Client: How does this 81-residue minibinder sit on its target, a winged helix-turn-helix transcriptional regulator from Thermoprotei?

Target: MSSLGIYIIDQGLSAEERVLSYLRVNPGATPREIADALGMSLTSVRIAINRLRELGQVIRSSRGGYVVRVSQDAVFNDYVHSTTQHPVSNDLLKIIDELVSKVSSLESRIERLESEVRLIKKSLPKMPTKRSASGDVDKFLSTLRLRGVMSVDEVRGLSLERPLDDYVSSGKVVIVGDLVVCPDFLNSFKSKFPIKVSDINSLSSEEVKLLEALVRTNQVYLFSGVEYRILD

Starting design: SAELARLQKQVRENGRAFARVLRRYQRRADEIQAAGKNAPEKLRELKRAFQREEARFARRGQRLSMEVLRQVRRERDRAQS

Computed backbone of the complex, before any changes:
Amino acid sequence: MSSLGIYIIDQGLSAEERVLSYLRVNPGATPREIADALGMSLTSVRIAINRLRELGQVIRSSRGGYVVRVSQDAVFNDYVHSTTQHPVSNDLLKIIDELVSKVSSLESRIERLESEVRLIKKSLPKMPTKRSASGDVDKFLSTLRLRGVMSVDEVRGLSLERPLDDYVSSGKVVIVGDLVVCPDFLNSFKSKFPIKVSDINSLSSEEVKLLEALVRTNQVYLFSGVEYRILD
Amino acid sequence: SAELARLQKQVRENGRAFARVLRRYQRRADEIQAAGKNAPEKLRELKRAFQREEARFARRGQRLSMEVLRQVRRERDRAQS
């Protein structure tokens, strides 16, 4: 059976691949830093970055640096690769078939899980989702606003007026990893970046928890061991 | 603290070490291309090996980023006790 590499025969490590790999390990690097580190001309690095930006694989960060777009764009990046860079071949057709099979399997698993959730909900002694009491203060949102963050596990143990997904889709909360975050708290915290390692001691407990979650989800990175920088 | 400075240095060293690895793999790719014989097969093997190395350095970088935070938290807790 042919390997997945047949459609990339003859390419070696292209300038785009080298730059992308360097940025995966050294987020926030500038074109000049990349050129110096890799022994490439600044012109070649800038061309590679522009191509990677056009493909949606790299985004501009603060201070003229760049980062690899991770997780939130994985589906988009896979789509761009499959539609723009690969000629049709027998090995490519096998890859497409495998991906279609995996998607179908995942869809079936999702449908089964959704059915199990419906059965669990029907076996509970409680009625389906309760009314929204328009005159009552939402105690969950009030608590979240005061604390800034709550863990997803903690929130799931609460009796919410609405499913958590409704709060997310309406923009009343933001999910960052395993945290449910007040949007105003998140925006206020984002304005503090860049945050030096030496200044982290001045952050509240809640701010440190949020910082950890942002790092785990690749929305924040540590630049050169010195400071944390945020995307967007 | 000496522990925090050591971790920060490891972050920088991880990045520099990867740059050396990447340059080494590029030189080897150039050699394989120039030799010509079995070049496509050898390049695929080299690229797969390179991708494994990249993943190791990237995971280490992420782990070190989290370790820096944990160390700062630990030092804050000591200062409060």
């Amino acid at each position: 059976m042919s390997s997945l590499g047949i459609y990339i025969i003859d390419q070696g490590l292209s300038a785009e691949e080298r730059v992308l790999s360097y940025l995966r390990v050294n987020p926030g690097a500038t074109p000049r830093e990349i050129a110096d580190a890799l022994g490439m001309s600044l012109t070649s690095v800038r061309i590679a970055i522009n191509r990677l930006r056009e493909l949606g694989q790299v985004i501009r960060s603060s201070r003229g640096g760049y980062v690899v777009r991770v997780s939130q764009d994985a589906v988009f990046n896979d789509y761009v690769h499959s539609t723009t860079q690969h000629p049709v071949s027998n090995d490519l057709l096998k890859i497409i078939d495998e991906l279609v099979s995996k998607v179908s399997s995942l869809e079936s698993r999702i449908e089964r899980l959704e059915s199990e959730v419906r059965l669990i909900k029907k076996s509970l002694p409680k009625m389906p989702t309760k009314r929204s009491a328009s005159g009552d203060v939402d105690k969950f949102l009030s608590t979240l606003r005061l604390r800034g963050v709550m863990s997803v596990d903690e929130v799931r143990g609460l009796s919410l007026e609405r499913p958590l997904d409704d709060y997310v889709s309406s923009g009343k909360v933001v999910i960052v990893g395993d945290l449910v975050v007040c949007p105003d708290f998140l925006n206020s915290f984002k304005s503090k970046f860049p945050i030096k390692v030496s200044d982290i001691n001045s952050l509240s407990s809640e701010e440190v928890k949020l910082l950890e979650a942002l790092v785990r989800t690749n929305q924040v990175y540590l630049f050169s061991g010195v400071e944390y920088r945020i995307l967007d | 603290s000496a522990e925090l400075a050591r971790l920060q240095k490891q972050v920088r060293e991880n990045g520099r070490a990867f740059a050396r690895v990447l340059r080494r793999y590029q030189r080897r790719a150039d050699e394989i291309q120039a030799a010509g014989k079995n070049a496509p097969e050898k390049l695929r093997e080299l690229k797969r090996a390179f991708q494994r190395e990249e993943a190791r350095f990237a995971r280490r970088g992420q782990r070190l980023s989290m370790e820096v935070l944990r160390q700062v938290r630990r030092e804050r807790d000591r200062a409060q006790s």

Consultant: The structures and binding effects here are all computed, not measured. The binder's two helices span two target patches. At one, binder F18, L22 and F50 lie against the surface around target S21, while binder K47 and E54 form salt bridges with target E17 and R24. At the other, binder S65, M66, V68, L69 and V72 cover a largely nonpolar surface that includes target V197, I200, V215 and L222.

Client: What does the mutant Q33M+E54K+S65Q do?

Consultant: It is expected to hurt. Binder Q33 only grazes target D10, but E54 pairs with target R24, and S65 rests on target L222 with a backbone hydrogen bond to target Y228. The mutant has no reliable pose. Lysine could repel target R24, though no single replacement can be blamed.

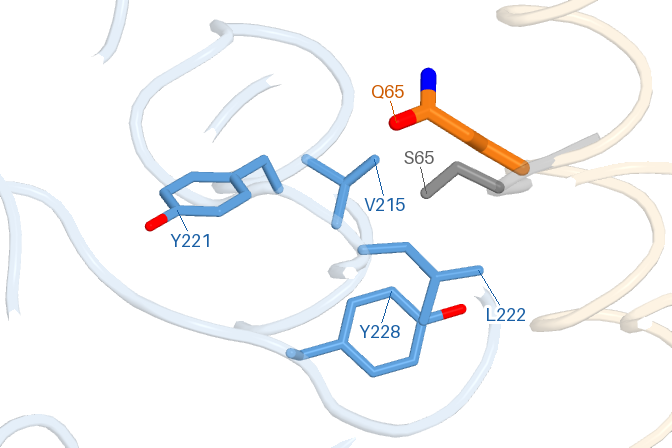
S65Q laid onto the earlier pose, with the old side chain gray, the new one orange, and target V215, L222 and Y228 blue. Only one of the repeated predictions is pictured each time, with dashes for its possible hydrogen bonds; some don't hold up in repeat predictions, and the text doesn't count them.

Client: And R76L?

Consultant: That is expected to hurt badly. Binder R76 hydrogen-bonds to the backbone of target L203, which a leucine side chain cannot do. Losing that anchor is a plausible cause, although the mutant's placement is uncertain.

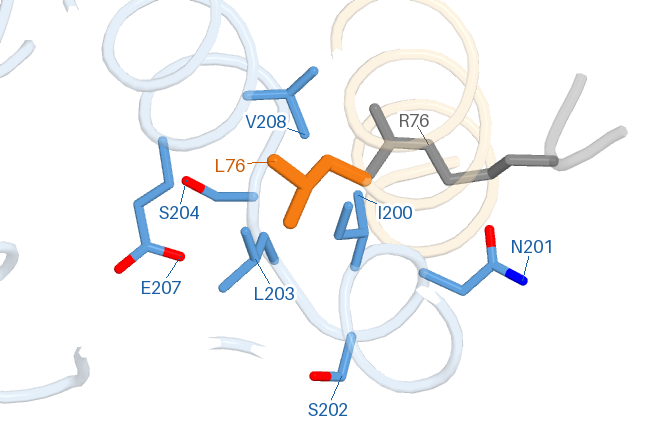
R76L laid onto the earlier pose, near target N201, L203 and V208.

Client: What about E54N?

Consultant: Binding is expected to suffer. Binder E54 touches target S21 as well as pairing with target R24. No dependable pose emerges, but asparagine is shorter and neutral, so it cannot keep the salt bridge.

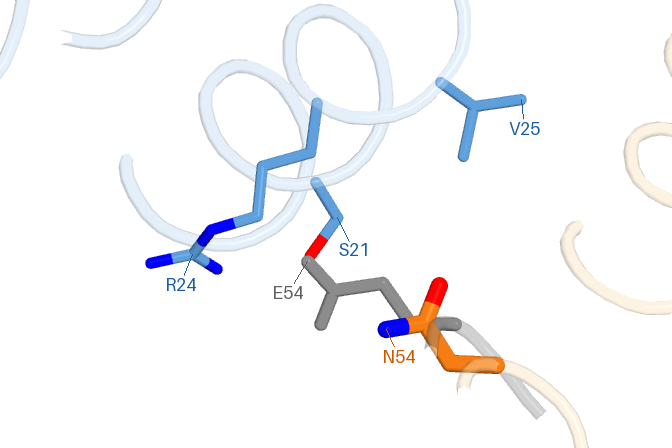
E54N laid onto the earlier pose, near target S21, R24 and V25.

Client: How does S65H fare?

Consultant: It too is expected to hurt. The small serine lies against target L222, where a histidine ring may not fit. That agrees with the mutant containing S65Q, but remains an inference without a trustworthy pose.

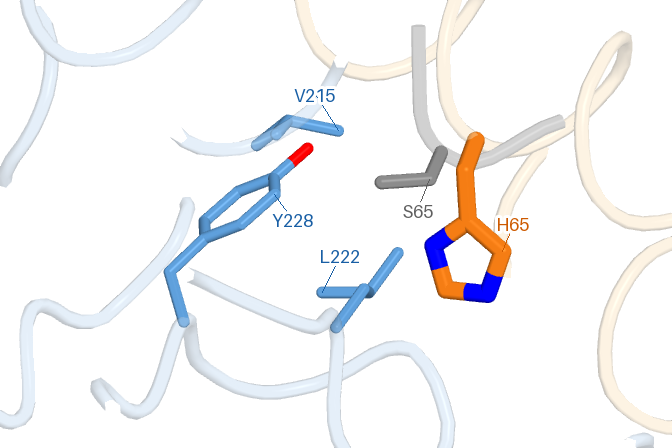
S65H laid onto the earlier pose, near target V215, L222 and Y228.

Client: What about K9E+F18V+V72A?

Consultant: This is expected to help greatly, and becomes the best design so far. Binder position 9 has no stable target contact either way. Binder F18 touches target S21, Y22 and V25, whereas valine keeps only V25. Binder A72 meets target I200, as V72 does.

Elsewhere, binder G15 and L69 gain backbone hydrogen bonds to target N26 and Y228, while binder R12, F57 and Q62 lose contacts. Smaller side chains may let the helices settle differently, but the credit belongs to the combination.

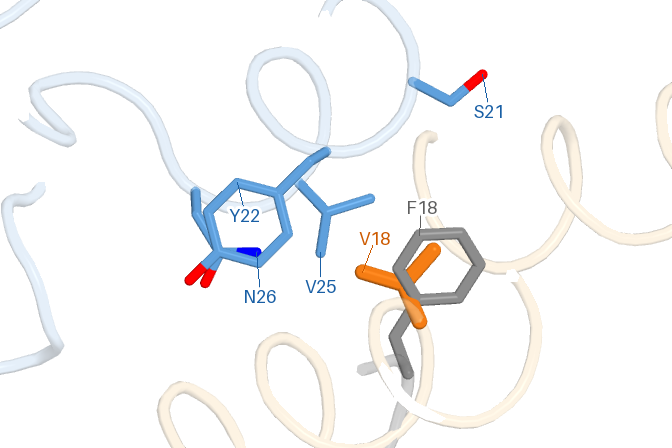
F18V beside target S21, Y22, V25 and N26.

Client: On that design, what does L69K do?

Consultant: It is expected to hurt severely. Binder L69 nestles among target I200, L211 and E212. The mutant cannot be placed reliably, but burying a charge in this partly nonpolar site probably costs more than pairing with target E212 could repay.

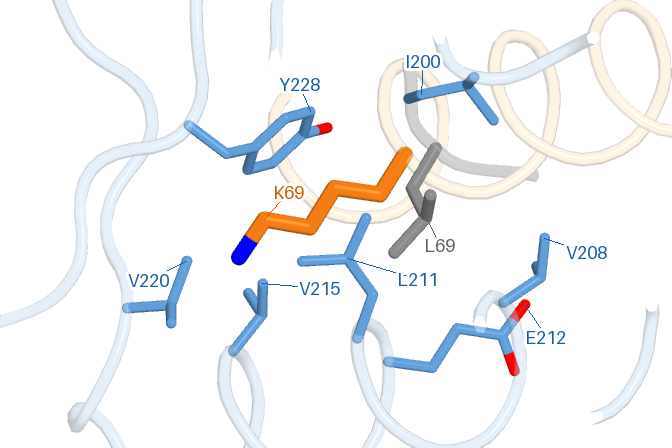
L69K laid onto the earlier pose, near target I200, L211, E212 and Y228.

Client: And R73Y?

Consultant: This replacement is also expected to hurt a great deal. Binder R73 lies against target V208 and forms a salt bridge with target E212. Tyrosine touches target S205 and V208, and binder R70 takes over the bridge, but the distant bond from binder G15 to target N26 disappears. The ring may shift how the binder sits.

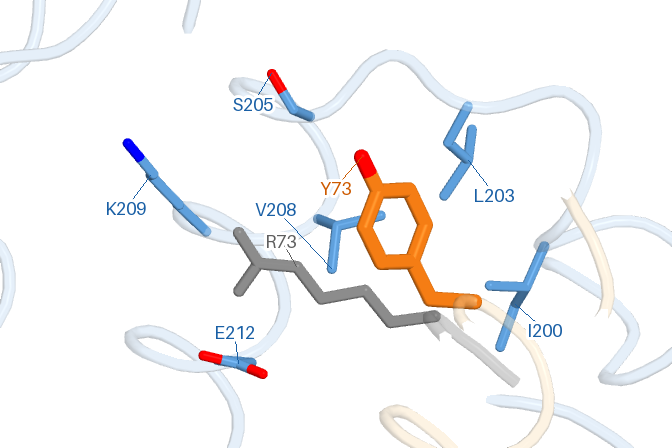
R73Y beside target S205, V208 and E212.

Client: What happens with E54Q?

Consultant: Expect it to hurt badly. Glutamine is about the size of glutamate but lacks the charge that pairs with target R24. Although the pose is uncertain, this suggests that the charge itself matters.

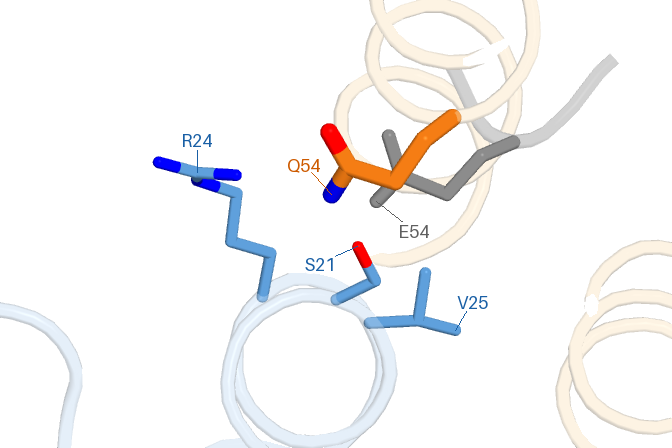
E54Q beside target S21, R24 and V25.

Client: How about L22I?

Consultant: It is expected to help, and joins the best design so far. Both binder side chains touch target R18, S21, Y22 and L38, so the contacts don't explain the gain. Isoleucine branches closer to the backbone and may simply fit this surface better.

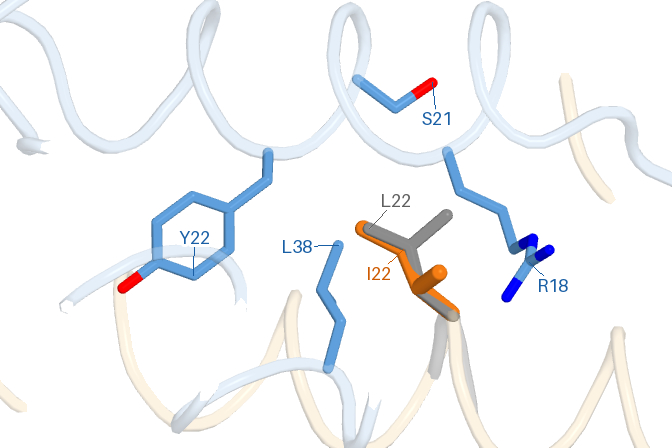
L22I beside target R18, S21, Y22 and L38.

Client: What does R44E do?

Consultant: That mutant is expected to hurt. Binder R44 has no lasting contact with the target, but glutamate puts a negative charge near target D10. Repulsion is the likely cost.

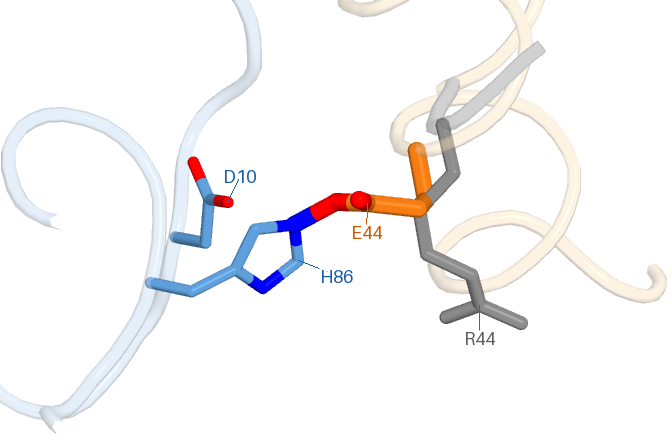
R44E near target D10 and H86.

Client: And V18I?

Consultant: It is expected to hurt sharply. Binder V18 rests on target V25, and with isoleucine no convincing pose is found. The extra carbon may sit awkwardly, but size alone is a poor explanation, since the starting design accommodates phenylalanine here.

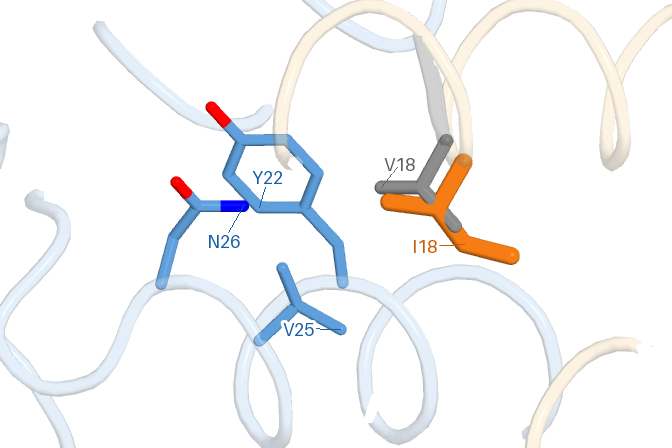
V18I beside target Y22, V25 and N26.

Client: What about R73I?

Consultant: This one is expected to help, giving a new best design so far. Binder R73 pairs with target E212 but also lies near the positive target K209. Isoleucine gives up the bridge, avoids the like charge and still touches target V208. Binder R76 also gains contact with target V208 and a hydrogen bond to target S205. Since tyrosine removes the charge too, the compact aliphatic shape probably matters.

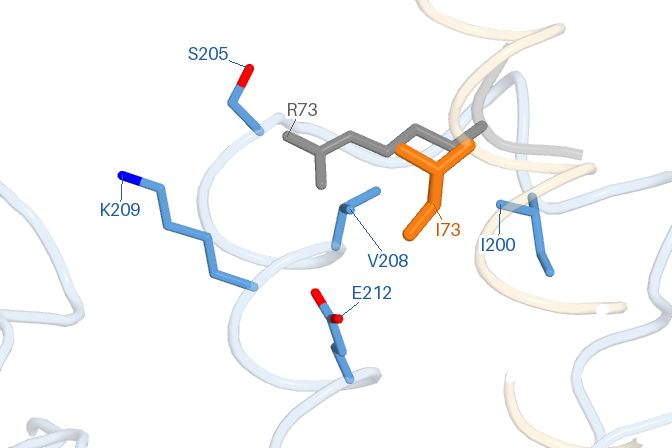
R73I beside target S205, V208, K209 and E212.

Client: How does V18F+F50Y+Q51N fare?

Consultant: It is expected to make little difference, and is not carried forward. Binder F18 adds contact with target S21. Binder Y50 stays against target L13 and hydrogen-bonds to target S21, while binder position 51 only brushes the target either way. The bonds from binder G15 to target N26 and binder R76 to target S205 are lost, so gains and losses may cancel.

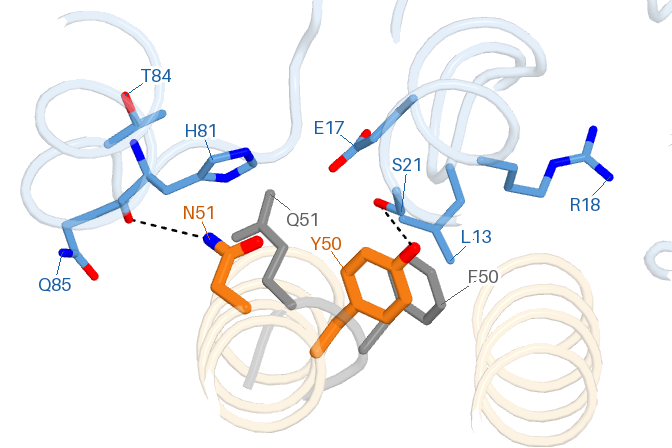
F50Y+Q51N beside target L13, E17, S21 and Q85.

Client: What happens with E54A?

Consultant: It is expected to hurt heavily. Alanine keeps neither the contact with target S21 nor the bridge to target R24, and the binder adopts a different pose. The glutamate may help hold the helix in position.

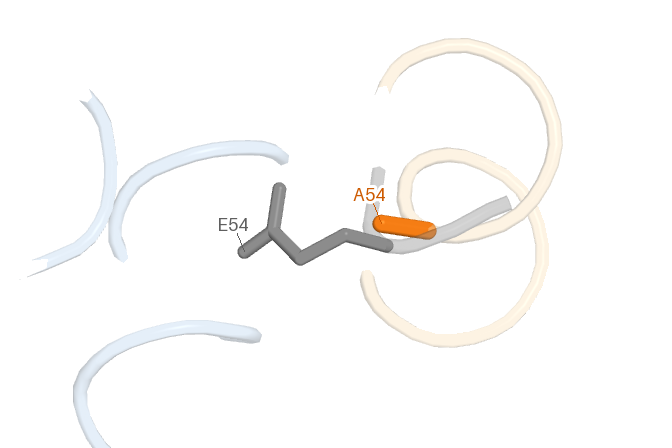
E54A with the old binder laid onto the new pose and no target residue close enough to draw.

Client: And A72F?

Consultant: Predicted binding is hurt substantially. Binder A72 touches only target I200, while phenylalanine also reaches target V197, S198 and N201. However, binder M66, L69 and R76 lose contacts with target R216, V215 and V208, respectively. The ring may prop the helix away from the surface its neighbors use.

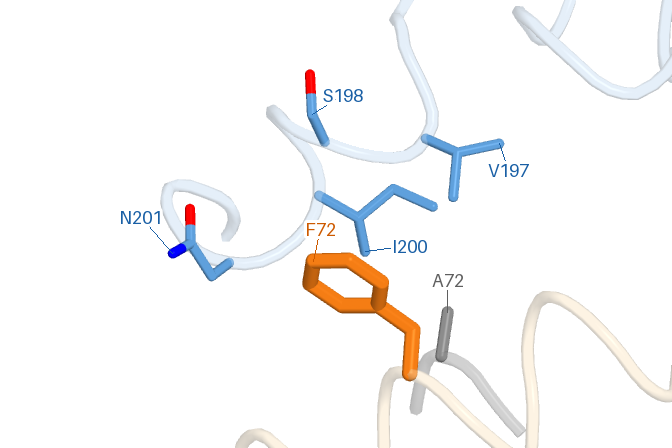
A72F beside target V197, S198, I200 and N201.

Client: Which design comes out best overall?

Consultant: The one carrying K9E+F18V+L22I+V72A+R73I. It is predicted to bind far better than the start, and its interface is modelled with confidence.

Final design: SAELARLQEQVRENGRAVARVIRRYQRRADEIQAAGKNAPEKLRELKRAFQREEARFARRGQRLSMEVLRQAIRERDRAQS

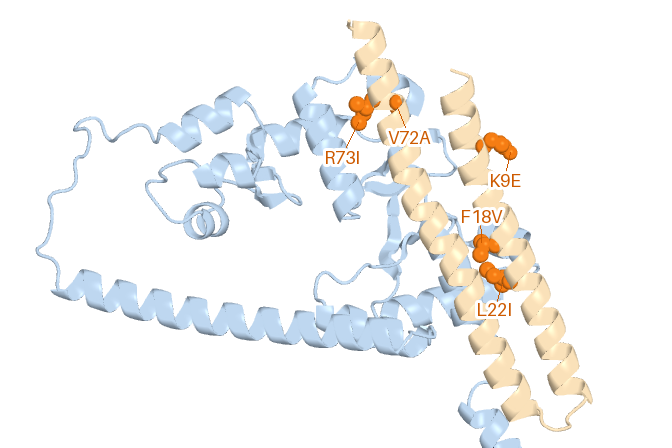
The final complex, with the target pale blue, the binder pale orange and side chains that differ from the start as orange spheres.

Client: So what does this target want from a binder?

Consultant: Around target S21, the predictions favor glutamate at binder position 54, facing target R24; asparagine, glutamine and alanine all fall short. Beside that bridge sits nonpolar packing from binder V18, I22 and F50. Isoleucine is favored over leucine at 22, yet disfavored at 18.

At the other patch, they favor a small binder S65 against target L222, nonpolar L69 against target L211 and V215, and aliphatic I73 on target V208. Binder R76 supplies hydrogen bonds to target L203 and S205. Binder position 72 appears to need a small side chain, though A72, like V18 and E9, shows a gain over the start only in combination.

On the binder, the predictions argue against rings at 65, 72 and 73, lysine at 69, leucine at 76, and a negative charge at 44, near target D10.